Scientist: The target is the ribonuclease H1 N-terminal domain-containing protein from Boletus edulis BED1, possibly just one domain of it: MPVVTAPPVPTLLDSPVTTVKVNGQTIYRKTYKGTDFDVPKEDSEGPFYVITKGYRIGIIDNWGVASDAVTGVSGAVFCKVDTMEAALAKMLRAIDSKAAKVLEKK

The starting binder is an antibody Fv: VH: QVHLVQSGAEVKKPGASVKVSCKASGYTFTDYVMHWVRQAPGQRLEWMGWILPEFGVIRYSQKFQDRVTITRDTSASTAYMELSSLRSEDTAVYYCALEDLDYGDEPKEIWGQGTMVTVSS VL: DIVMTQSPDSLAVSLGERATINCKSSQNLLRHSNSRNRLAWYQQKPGQPPKLLFYWASNRASGVPDRFSGSGSGTDFTLTISSLQAEDVAVYYCHQDLSRSTTFGGGTKVEIK

Predicted starting complex, target first:
Amino acid sequence: MPVVTAPPVPTLLDSPVTTVKVNGQTIYRKTYKGTDFDVPKEDSEGPFYVITKGYRIGIIDNWGVASDAVTGVSGAVFCKVDTMEAALAKMLRAIDSKAAKVLEKK
Amino acid sequence: QVHLVQSGAEVKKPGASVKVSCKASGYTFTDYVMHWVRQAPGQRLEWMGWILPEFGVIRYSQKFQDRVTITRDTSASTAYMELSSLRSEDTAVYYCALEDLDYGDEPKEIWGQGTMVTVSS
Amino acid sequence: DIVMTQSPDSLAVSLGERATINCKSSQNLLRHSNSRNRLAWYQQKPGQPPKLLFYWASNRASGVPDRFSGSGSGTDFTLTISSLQAEDVAVYYCHQDLSRSTTFGGGTKVEIK
Repeated sequence: MPVVTAPPVPTLLDSPVTTVKVNGQTIYRKTYKGTDFDVPKEDSEGPFYVITKGYRIGIIDNWGVASDAVTGVSGAVFCKVDTMEAALAKMLRAIDSKAAKVLEKK
Repeated sequence: QVHLVQSGAEVKKPGASVKVSCKASGYTFTDYVMHWVRQAPGQRLEWMGWILPEFGVIRYSQKFQDRVTITRDTSASTAYMELSSLRSEDTAVYYCALEDLDYGDEPKEIWGQGTMVTVSS
Repeated sequence: DIVMTQSPDSLAVSLGERATINCKSSQNLLRHSNSRNRLAWYQQKPGQPPKLLFYWASNRASGVPDRFSGSGSGTDFTLTISSLQAEDVAVYYCHQDLSRSTTFGGGTKVEIK
């Protein structure tokens, strides 16, 4: 094999942002290593709620929406951070360590 | 004790490309974001983009996105910024800077020494 | 992009006198969710990279002398040096990180009169 720098690994800038409608609300999504997670709109000012275990996982910039993903579920894991880069680092690390999980309602 | 060392000064002609390296020592490429920022002589600082070196996730400023490529080599603890299609207005000092993502009460920043790139005919 | 406008472009101040540097943003820098102004101040001496002085407008970085103070909110911010020292000769920049494309002010050069 020639010693050439490998092409960049897939990044969130290379992954398309997809949209889905849930109860009439537009949700933005990205995929990392086969795991889908929520992302906020491109120009979000935060705050950023990183949900690694919940009814939904990803980065959400609205507490009302974030609380729906973690309320009434045992074992939810989430935190609040101030920057998108910190949010991405936490979410992607959870996916890499296999700690990210979509939980089901009882 | 994190330390950033950038590659040496470069002189380029218009239309060429330049690749500036930034080697980190005293840590691994985790829990940091690396920014690239430039400063033309007597001018303000301009943010060019960032990379999460652990994951290879990159965001470019809109001004530079068509000409800048940020990469990294985790085994060498080194990041790179390449600027193509150089013009005389690209003459500047180019900085790499690490920002600690483990938020405490205070941001922690570590700057490289800067790399002068001169673009002249 | 959020435009950051500093004034004055330069100022000369006698040793021990007060230096006042202003920064105005083209839009409100207050993050509504946590009431933090996304404004920082940097000091840059010749041949050196910038050094963080203040974050969130008024929060002092470690090692920054007490003679420096940061204030302001919304669109208007001030960096004050209460008693100028020789080592304070530098260019000072404000910086916003509210938007995706973060931007710096044009700088204020501080010199000894």

Where do they meet?

Colleague: All the structures and binding effects here are computed, not measured. Numbering runs sequentially along each chain, and "heavy" or "light" marks an antibody residue.

The heavy chain covers the target helix bearing Glu85, Ala86 and Arg93, with heavy Asp31 and Glu54 forming salt bridges to that arginine. Light CDR-L1 gathers around target Asp82, just before the helix, while CDR-L3 meets an acidic target loop running from Glu42 to Pro47. Each variant is made from the best design so far, the incumbent, and compared with it.

Scientist: How does heavy I58T with light R100S look for binding?

Colleague: Promising: predicted binding improves, and both mutations carry forward. Light Arg100 in CDR-L3 rests against target Glu42, whereas serine only grazes target Met84 and Glu85. Heavy position 58 in CDR-H2 stays marginal, brushing target Thr11 but no longer Leu13. Elsewhere, heavy Leu52 gains packing against target Leu88, and heavy Arg59 loses its salt bridge to target Glu42. The hydrophobic gain may outweigh that loss, but neither mutation can take the credit alone.

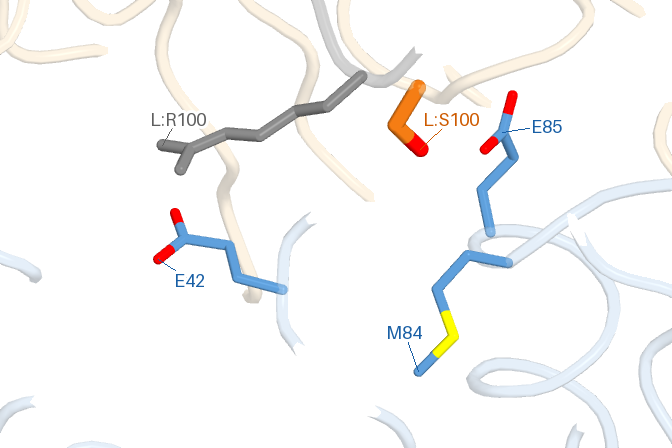
Light R100S, with the old side chain gray, the new one orange, and target Glu42, Met84 and Glu85 blue. These views use one predicted model apiece and draw its polar contacts as dashes; only those that persist from model to model count as bonds in the text.

Scientist: Would heavy L101P hurt the binder's grip on the target?

Colleague: Yes, it is predicted to weaken binding, so the incumbent stays. Heavy Leu101 in CDR-H3 lies against target Glu85 and Ala86, while proline reaches only Ala86. Heavy Glu99 and light Arg31 pick up some packing, but proline probably covers the helix less well and may constrain the loop.

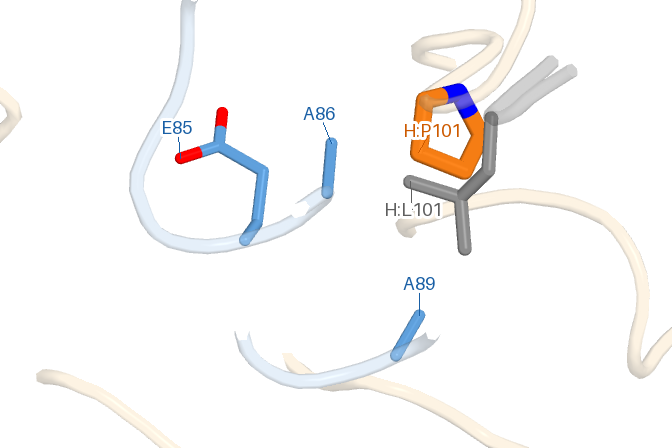
Heavy L101P beside target Glu85, Ala86 and Ala89.

Scientist: Is the variant with heavy V33L and light R31S a stronger binder than the incumbent?

Colleague: No, it is predicted to be weaker and is dropped. Either side chain at heavy position 33 touches target Glu85. Light Arg31, however, hydrogen-bonds to the backbone of target Glu45 and Asp82 and pairs with the aspartate's charge, while serine makes no lasting contact. The antibody shifts, and heavy Arg59 loses its hold on target Glu42. Losing an arginine that spans both target loops is the likelier cause, though the mutations aren't separated.

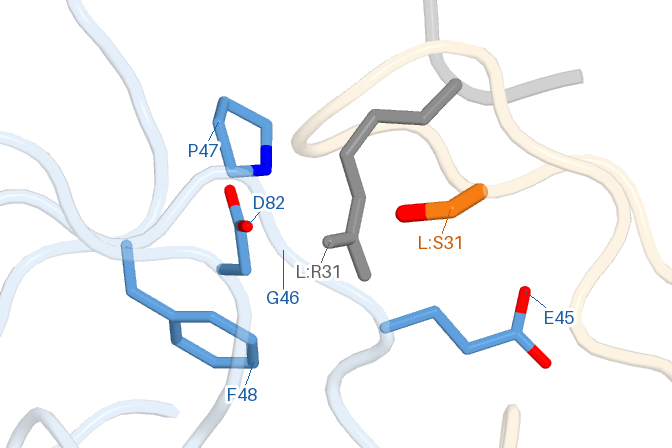
Light R31S with target Glu45, Pro47 and Asp82.

Scientist: How does heavy L101Y look?

Colleague: Very poor; computed binding deteriorates sharply, and leucine stays. It fits against target Glu85 and Ala86, but the tyrosine variant cannot be placed reliably, so there are no new contacts to interpret. The ring may simply be too large for a spot so close to the helix.

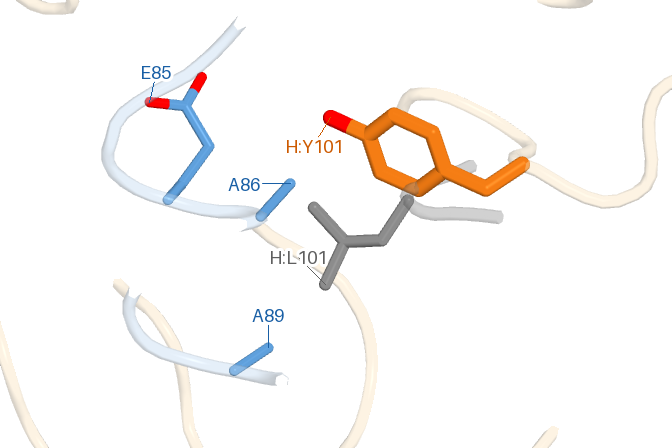
Heavy L101Y, laid onto the earlier design's pose, with target Glu85, Ala86 and Ala89.

Scientist: Would light T102R hurt the grip?

Colleague: No, it is expected to improve it, and this variant becomes the incumbent. Light Thr102 in CDR-L3 has no consistent contact, whereas arginine forms a salt bridge with target Glu85. That glutamate lies near heavy Glu99, so a long, positive side chain plausibly both reaches it and eases the repulsion. Light Arg31 also gains packing against target Pro47.

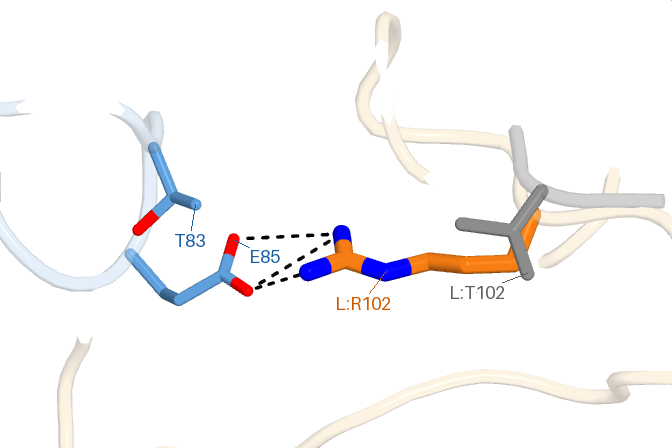
Light T102R with target Thr83 and Glu85.

Scientist: Is the light S99V variant stronger than the incumbent?

Colleague: Yes, it is predicted to be stronger, and valine is kept. Light Ser99 only skims target Asp43, Ser44 and Glu45, while valine settles against Asp43 and Glu45. Nearby, light Ser101 gains hydrogen bonds to target Asp43, including through its backbone. Even acidic residues offer carbon surfaces for packing, and the branched valine may also steady CDR-L3 against this loop.

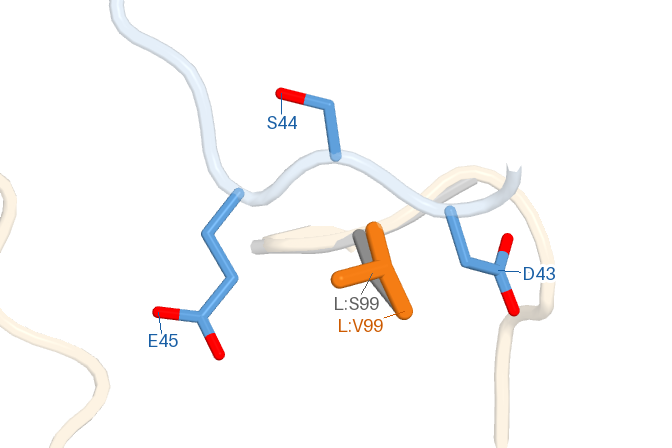
Light S99V alongside target Asp43, Ser44 and Glu45.

Scientist: How do heavy E54D and heavy G104N look together?

Colleague: Unremarkable, with modelled binding about unchanged, so neither is kept. Aspartate at heavy position 54 preserves the salt bridge to target Arg93, suggesting that either acid is long enough. Heavy Gly104 only grazes target Asp82, and asparagine finds no regular partner, so little is lost there.

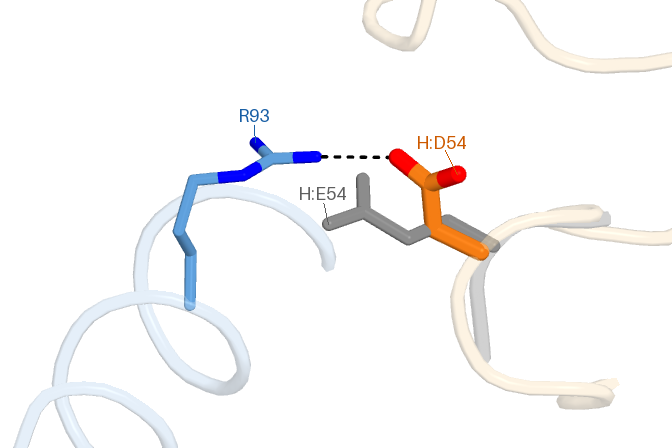
Heavy E54D with target Arg93.

Scientist: Would heavy Y103T loosen the binder's hold?

Colleague: No, predicted binding holds steady, and the incumbent remains. Heavy Tyr103 in CDR-H3 lies against target Ala86 and Lys90 and hydrogen-bonds to Arg93. Threonine touches target Asp82 instead, and light Ser33 loses its packing against target Lys80. Either the new contact compensates, or the tyrosine contributes less than its contacts suggest.

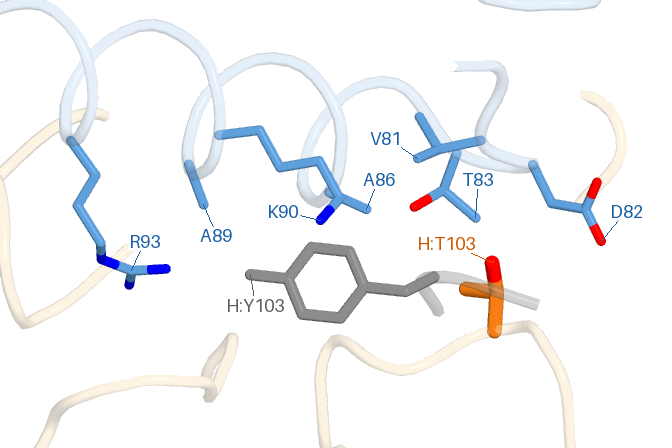
Heavy Y103T among target Asp82, Ala86, Lys90 and Arg93.

Scientist: Does light N34Y make a stronger binder than the incumbent?

Colleague: No, a far weaker one in the prediction, so asparagine stays. Light Asn34 in CDR-L1 hydrogen-bonds to target Asp82. Tyrosine trades that bond for packing against target Lys80 and Asp82. Meanwhile, light Arg38 loses its packing against the aspartate, and light Ser33 its backbone hydrogen bond to the lysine. The ring probably crowds a closely fitted polar cluster.

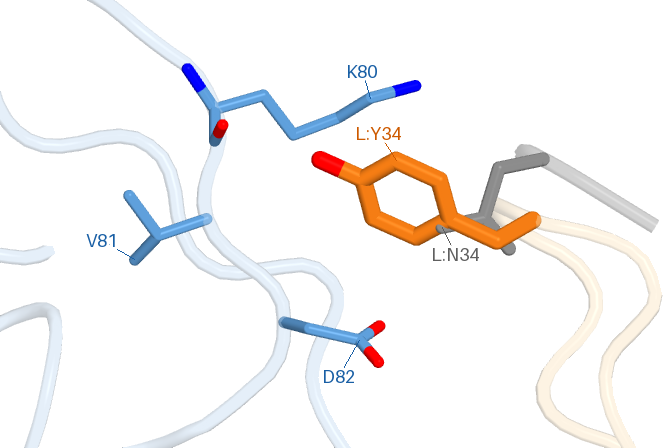
Light N34Y beside target Lys80, Val81 and Asp82.

Scientist: How does light S33T look for binding?

Colleague: Neutral, with little computed change, and it isn't adopted. Light Ser33 touches target Pro47 and Lys80 and makes that backbone hydrogen bond, while threonine keeps only the Pro47 contact. The link to target Lys80 therefore seems dispensable, and its loss alone is unlikely to explain light N34Y.

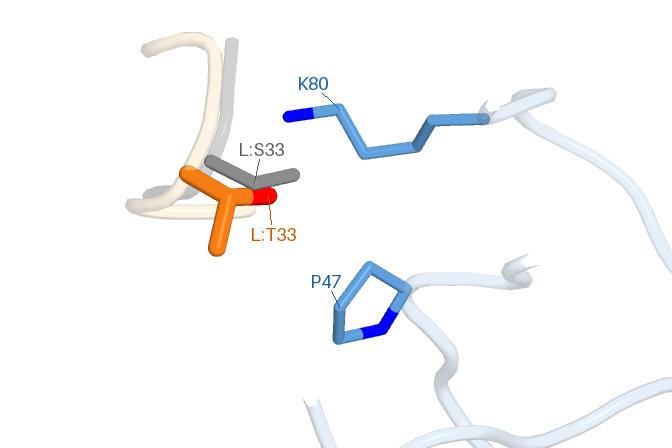
Light S33T with target Pro47 and Lys80.

Scientist: Would light R31T with light R102Q hurt the grip?

Colleague: Yes, predicted binding weakens greatly, and both arginines stay. Threonine loses light Arg31's hydrogen bonds to the backbone of target Glu45 and Asp82. Glutamine merely brushes target Glu85, where light Arg102 has a salt bridge. The antibody also shifts, rearranging its CDR-H2 contacts. Removing positive charge from such an acidic interface is a plausible cause, though each mutation's share is unknown.

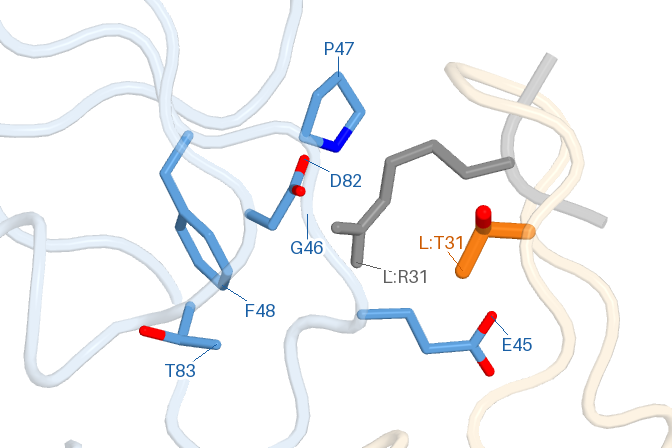
Light R31T with target Glu45, Pro47, Asp82 and Thr83.

Scientist: Is the variant with heavy E54F and light N34K stronger than the incumbent?

Colleague: No, it is modelled as much weaker and is set aside. Phenylalanine gives up heavy Glu54's salt bridge to target Arg93 and finds no stable contact. Lysine replaces light Asn34's hydrogen bond to target Asp82 with packing, forming no salt bridge despite its charge. Light Arg38 again loses packing there, and a new salt bridge from heavy Arg59 to target Asp43 doesn't rescue the variant. Either mutation, or both, could be responsible.

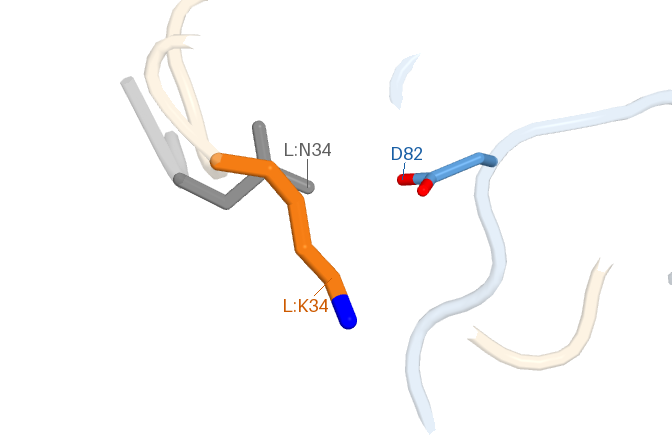
Light N34K beside target Asp82.

Scientist: How does light Q27H look?

Colleague: Unremarkable: expected binding is about the same, so glutamine stays. Either side chain at this CDR-L1 position only skims target Glu45. Heavy Arg59 gains a salt bridge to target Asp43 while heavy Val57 loses its packing against target Leu12, with no evident net effect.

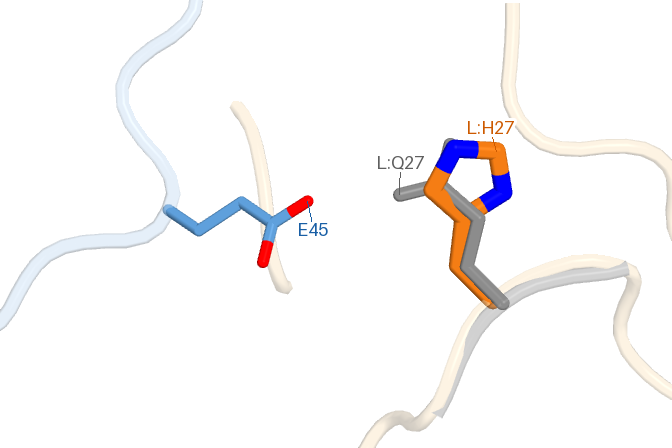
Light Q27H near target Glu45, with the old binder laid onto the new pose.

Scientist: Would heavy D105E weaken the hold?

Colleague: No, binding is predicted to hold steady, and the incumbent stands. Neither acid at this CDR-H3 position makes a persistent contact with the target, and the charge is conserved, so the extra length presumably has little to act on.

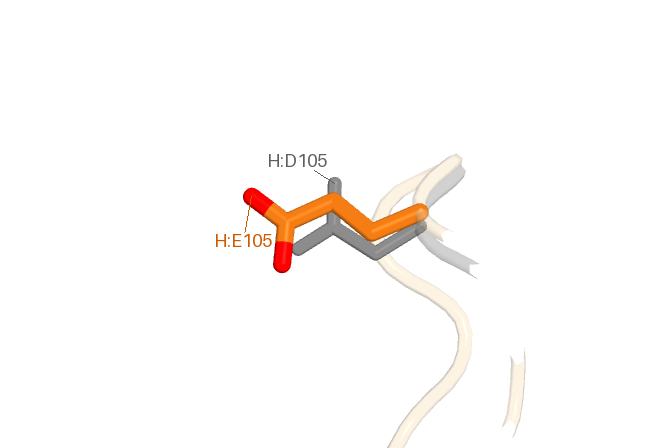
Heavy D105E, with no target residue close enough to be drawn.

Scientist: Is the heavy Y103F variant a stronger binder?

Colleague: No, it is roughly equivalent in the prediction and isn't kept. Phenylalanine lacks the hydroxyl, and both the hydrogen bond to target Arg93 and the packing against Ala86 and Lys90 disappear. Together with the threonine result, this suggests that heavy Tyr103 adds little, however well connected it looks.

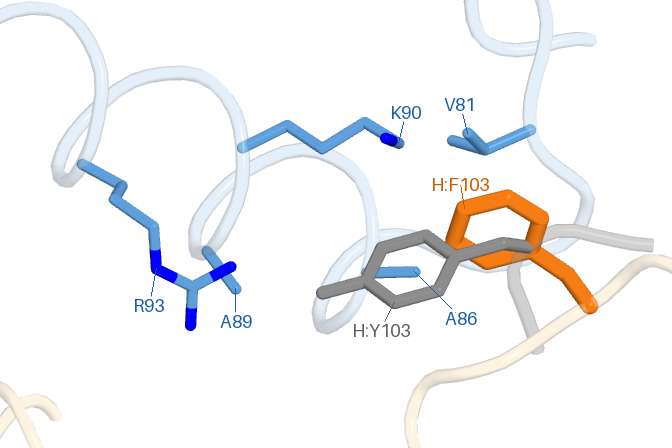
Heavy Y103F with target Ala86, Lys90 and Arg93.

Scientist: How does heavy V57I with light R31V look for binding?

Colleague: Poor; predicted binding deteriorates, and the pair is dropped. Heavy Val57 in CDR-H2 touches target Leu12, and isoleucine extends that to Thr11, Leu13 and Leu92. But valine at light position 31 only grazes target Asp82, losing arginine's hydrogen bonds to the target backbone, and light Ser33 comes off target Pro47. Those losses may outweigh the added packing, though isoleucine's effect alone is unknown.

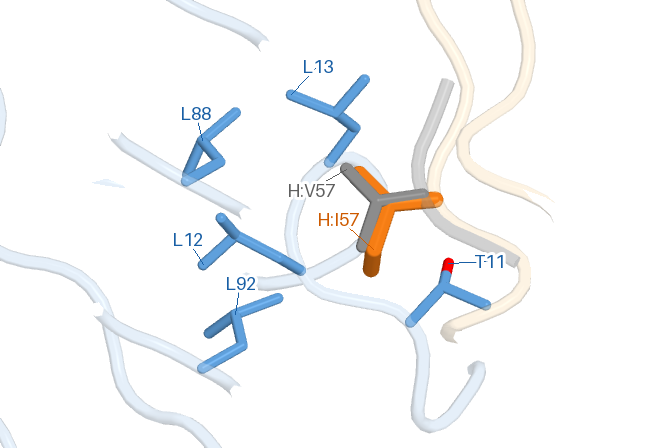
Heavy V57I among target Thr11, Leu12, Leu13 and Leu92.

Scientist: Which design comes out best overall?

Colleague: The one carrying heavy I58T and light S99V, R100S and T102R. It is predicted to bind far better than the start, with a confidently modelled interface. Its sequence is: VH: QVHLVQSGAEVKKPGASVKVSCKASGYTFTDYVMHWVRQAPGQRLEWMGWILPEFGVTRYSQKFQDRVTITRDTSASTAYMELSSLRSEDTAVYYCALEDLDYGDEPKEIWGQGTMVTVSS VL: DIVMTQSPDSLAVSLGERATINCKSSQNLLRHSNSRNRLAWYQQKPGQPPKLLFYWASNRASGVPDRFSGSGSGTDFTLTISSLQAEDVAVYYCHQDLVSSRTFGGGTKVEIK

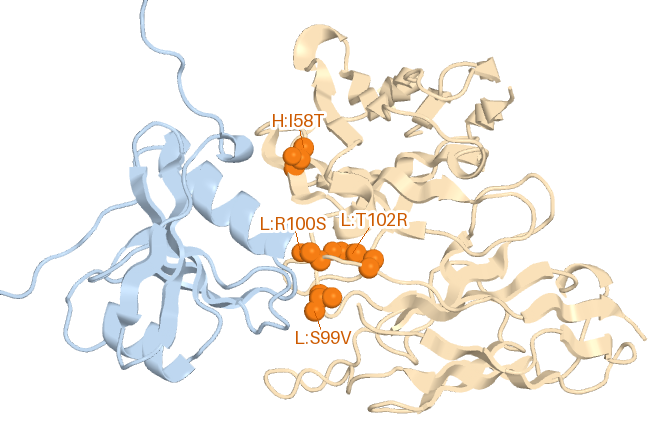
The whole final complex, with the target pale blue, the binder pale orange and the side chains that differ from the start as orange spheres.

Scientist: So what does this target want from a binder?

Colleague: The predictions favor well-placed positive charges and hydrogen-bond donors against its acidic residues. The clearest single gains are in CDR-L3: arginine at light 102 to reach target Glu85, and valine at light 99 to fit against target Asp43 and Glu45. Serine at light 100 and threonine at heavy 58 are supported only as a pair.

Around target Asp82, they favor a compact, polar asparagine at light 34, beside the salt bridges from light Arg36 and Arg38. Light Arg31 also looks worth keeping: every variant lacking it fares worse, although each carries another mutation. On the helix, they favor leucine at heavy 101 and accept either acid at heavy 54, facing target Arg93. Heavy Trp50, Leu52 and Phe55 supply packing there, but their contributions are untested.

The predictions argue against proline or tyrosine at heavy 101, tyrosine at light 34, and probably short, neutral replacements for light Arg31 or Arg102. Heavy 103 and 105 and light 27 and 33 tolerate the mutations tried, but show no predicted gain from them.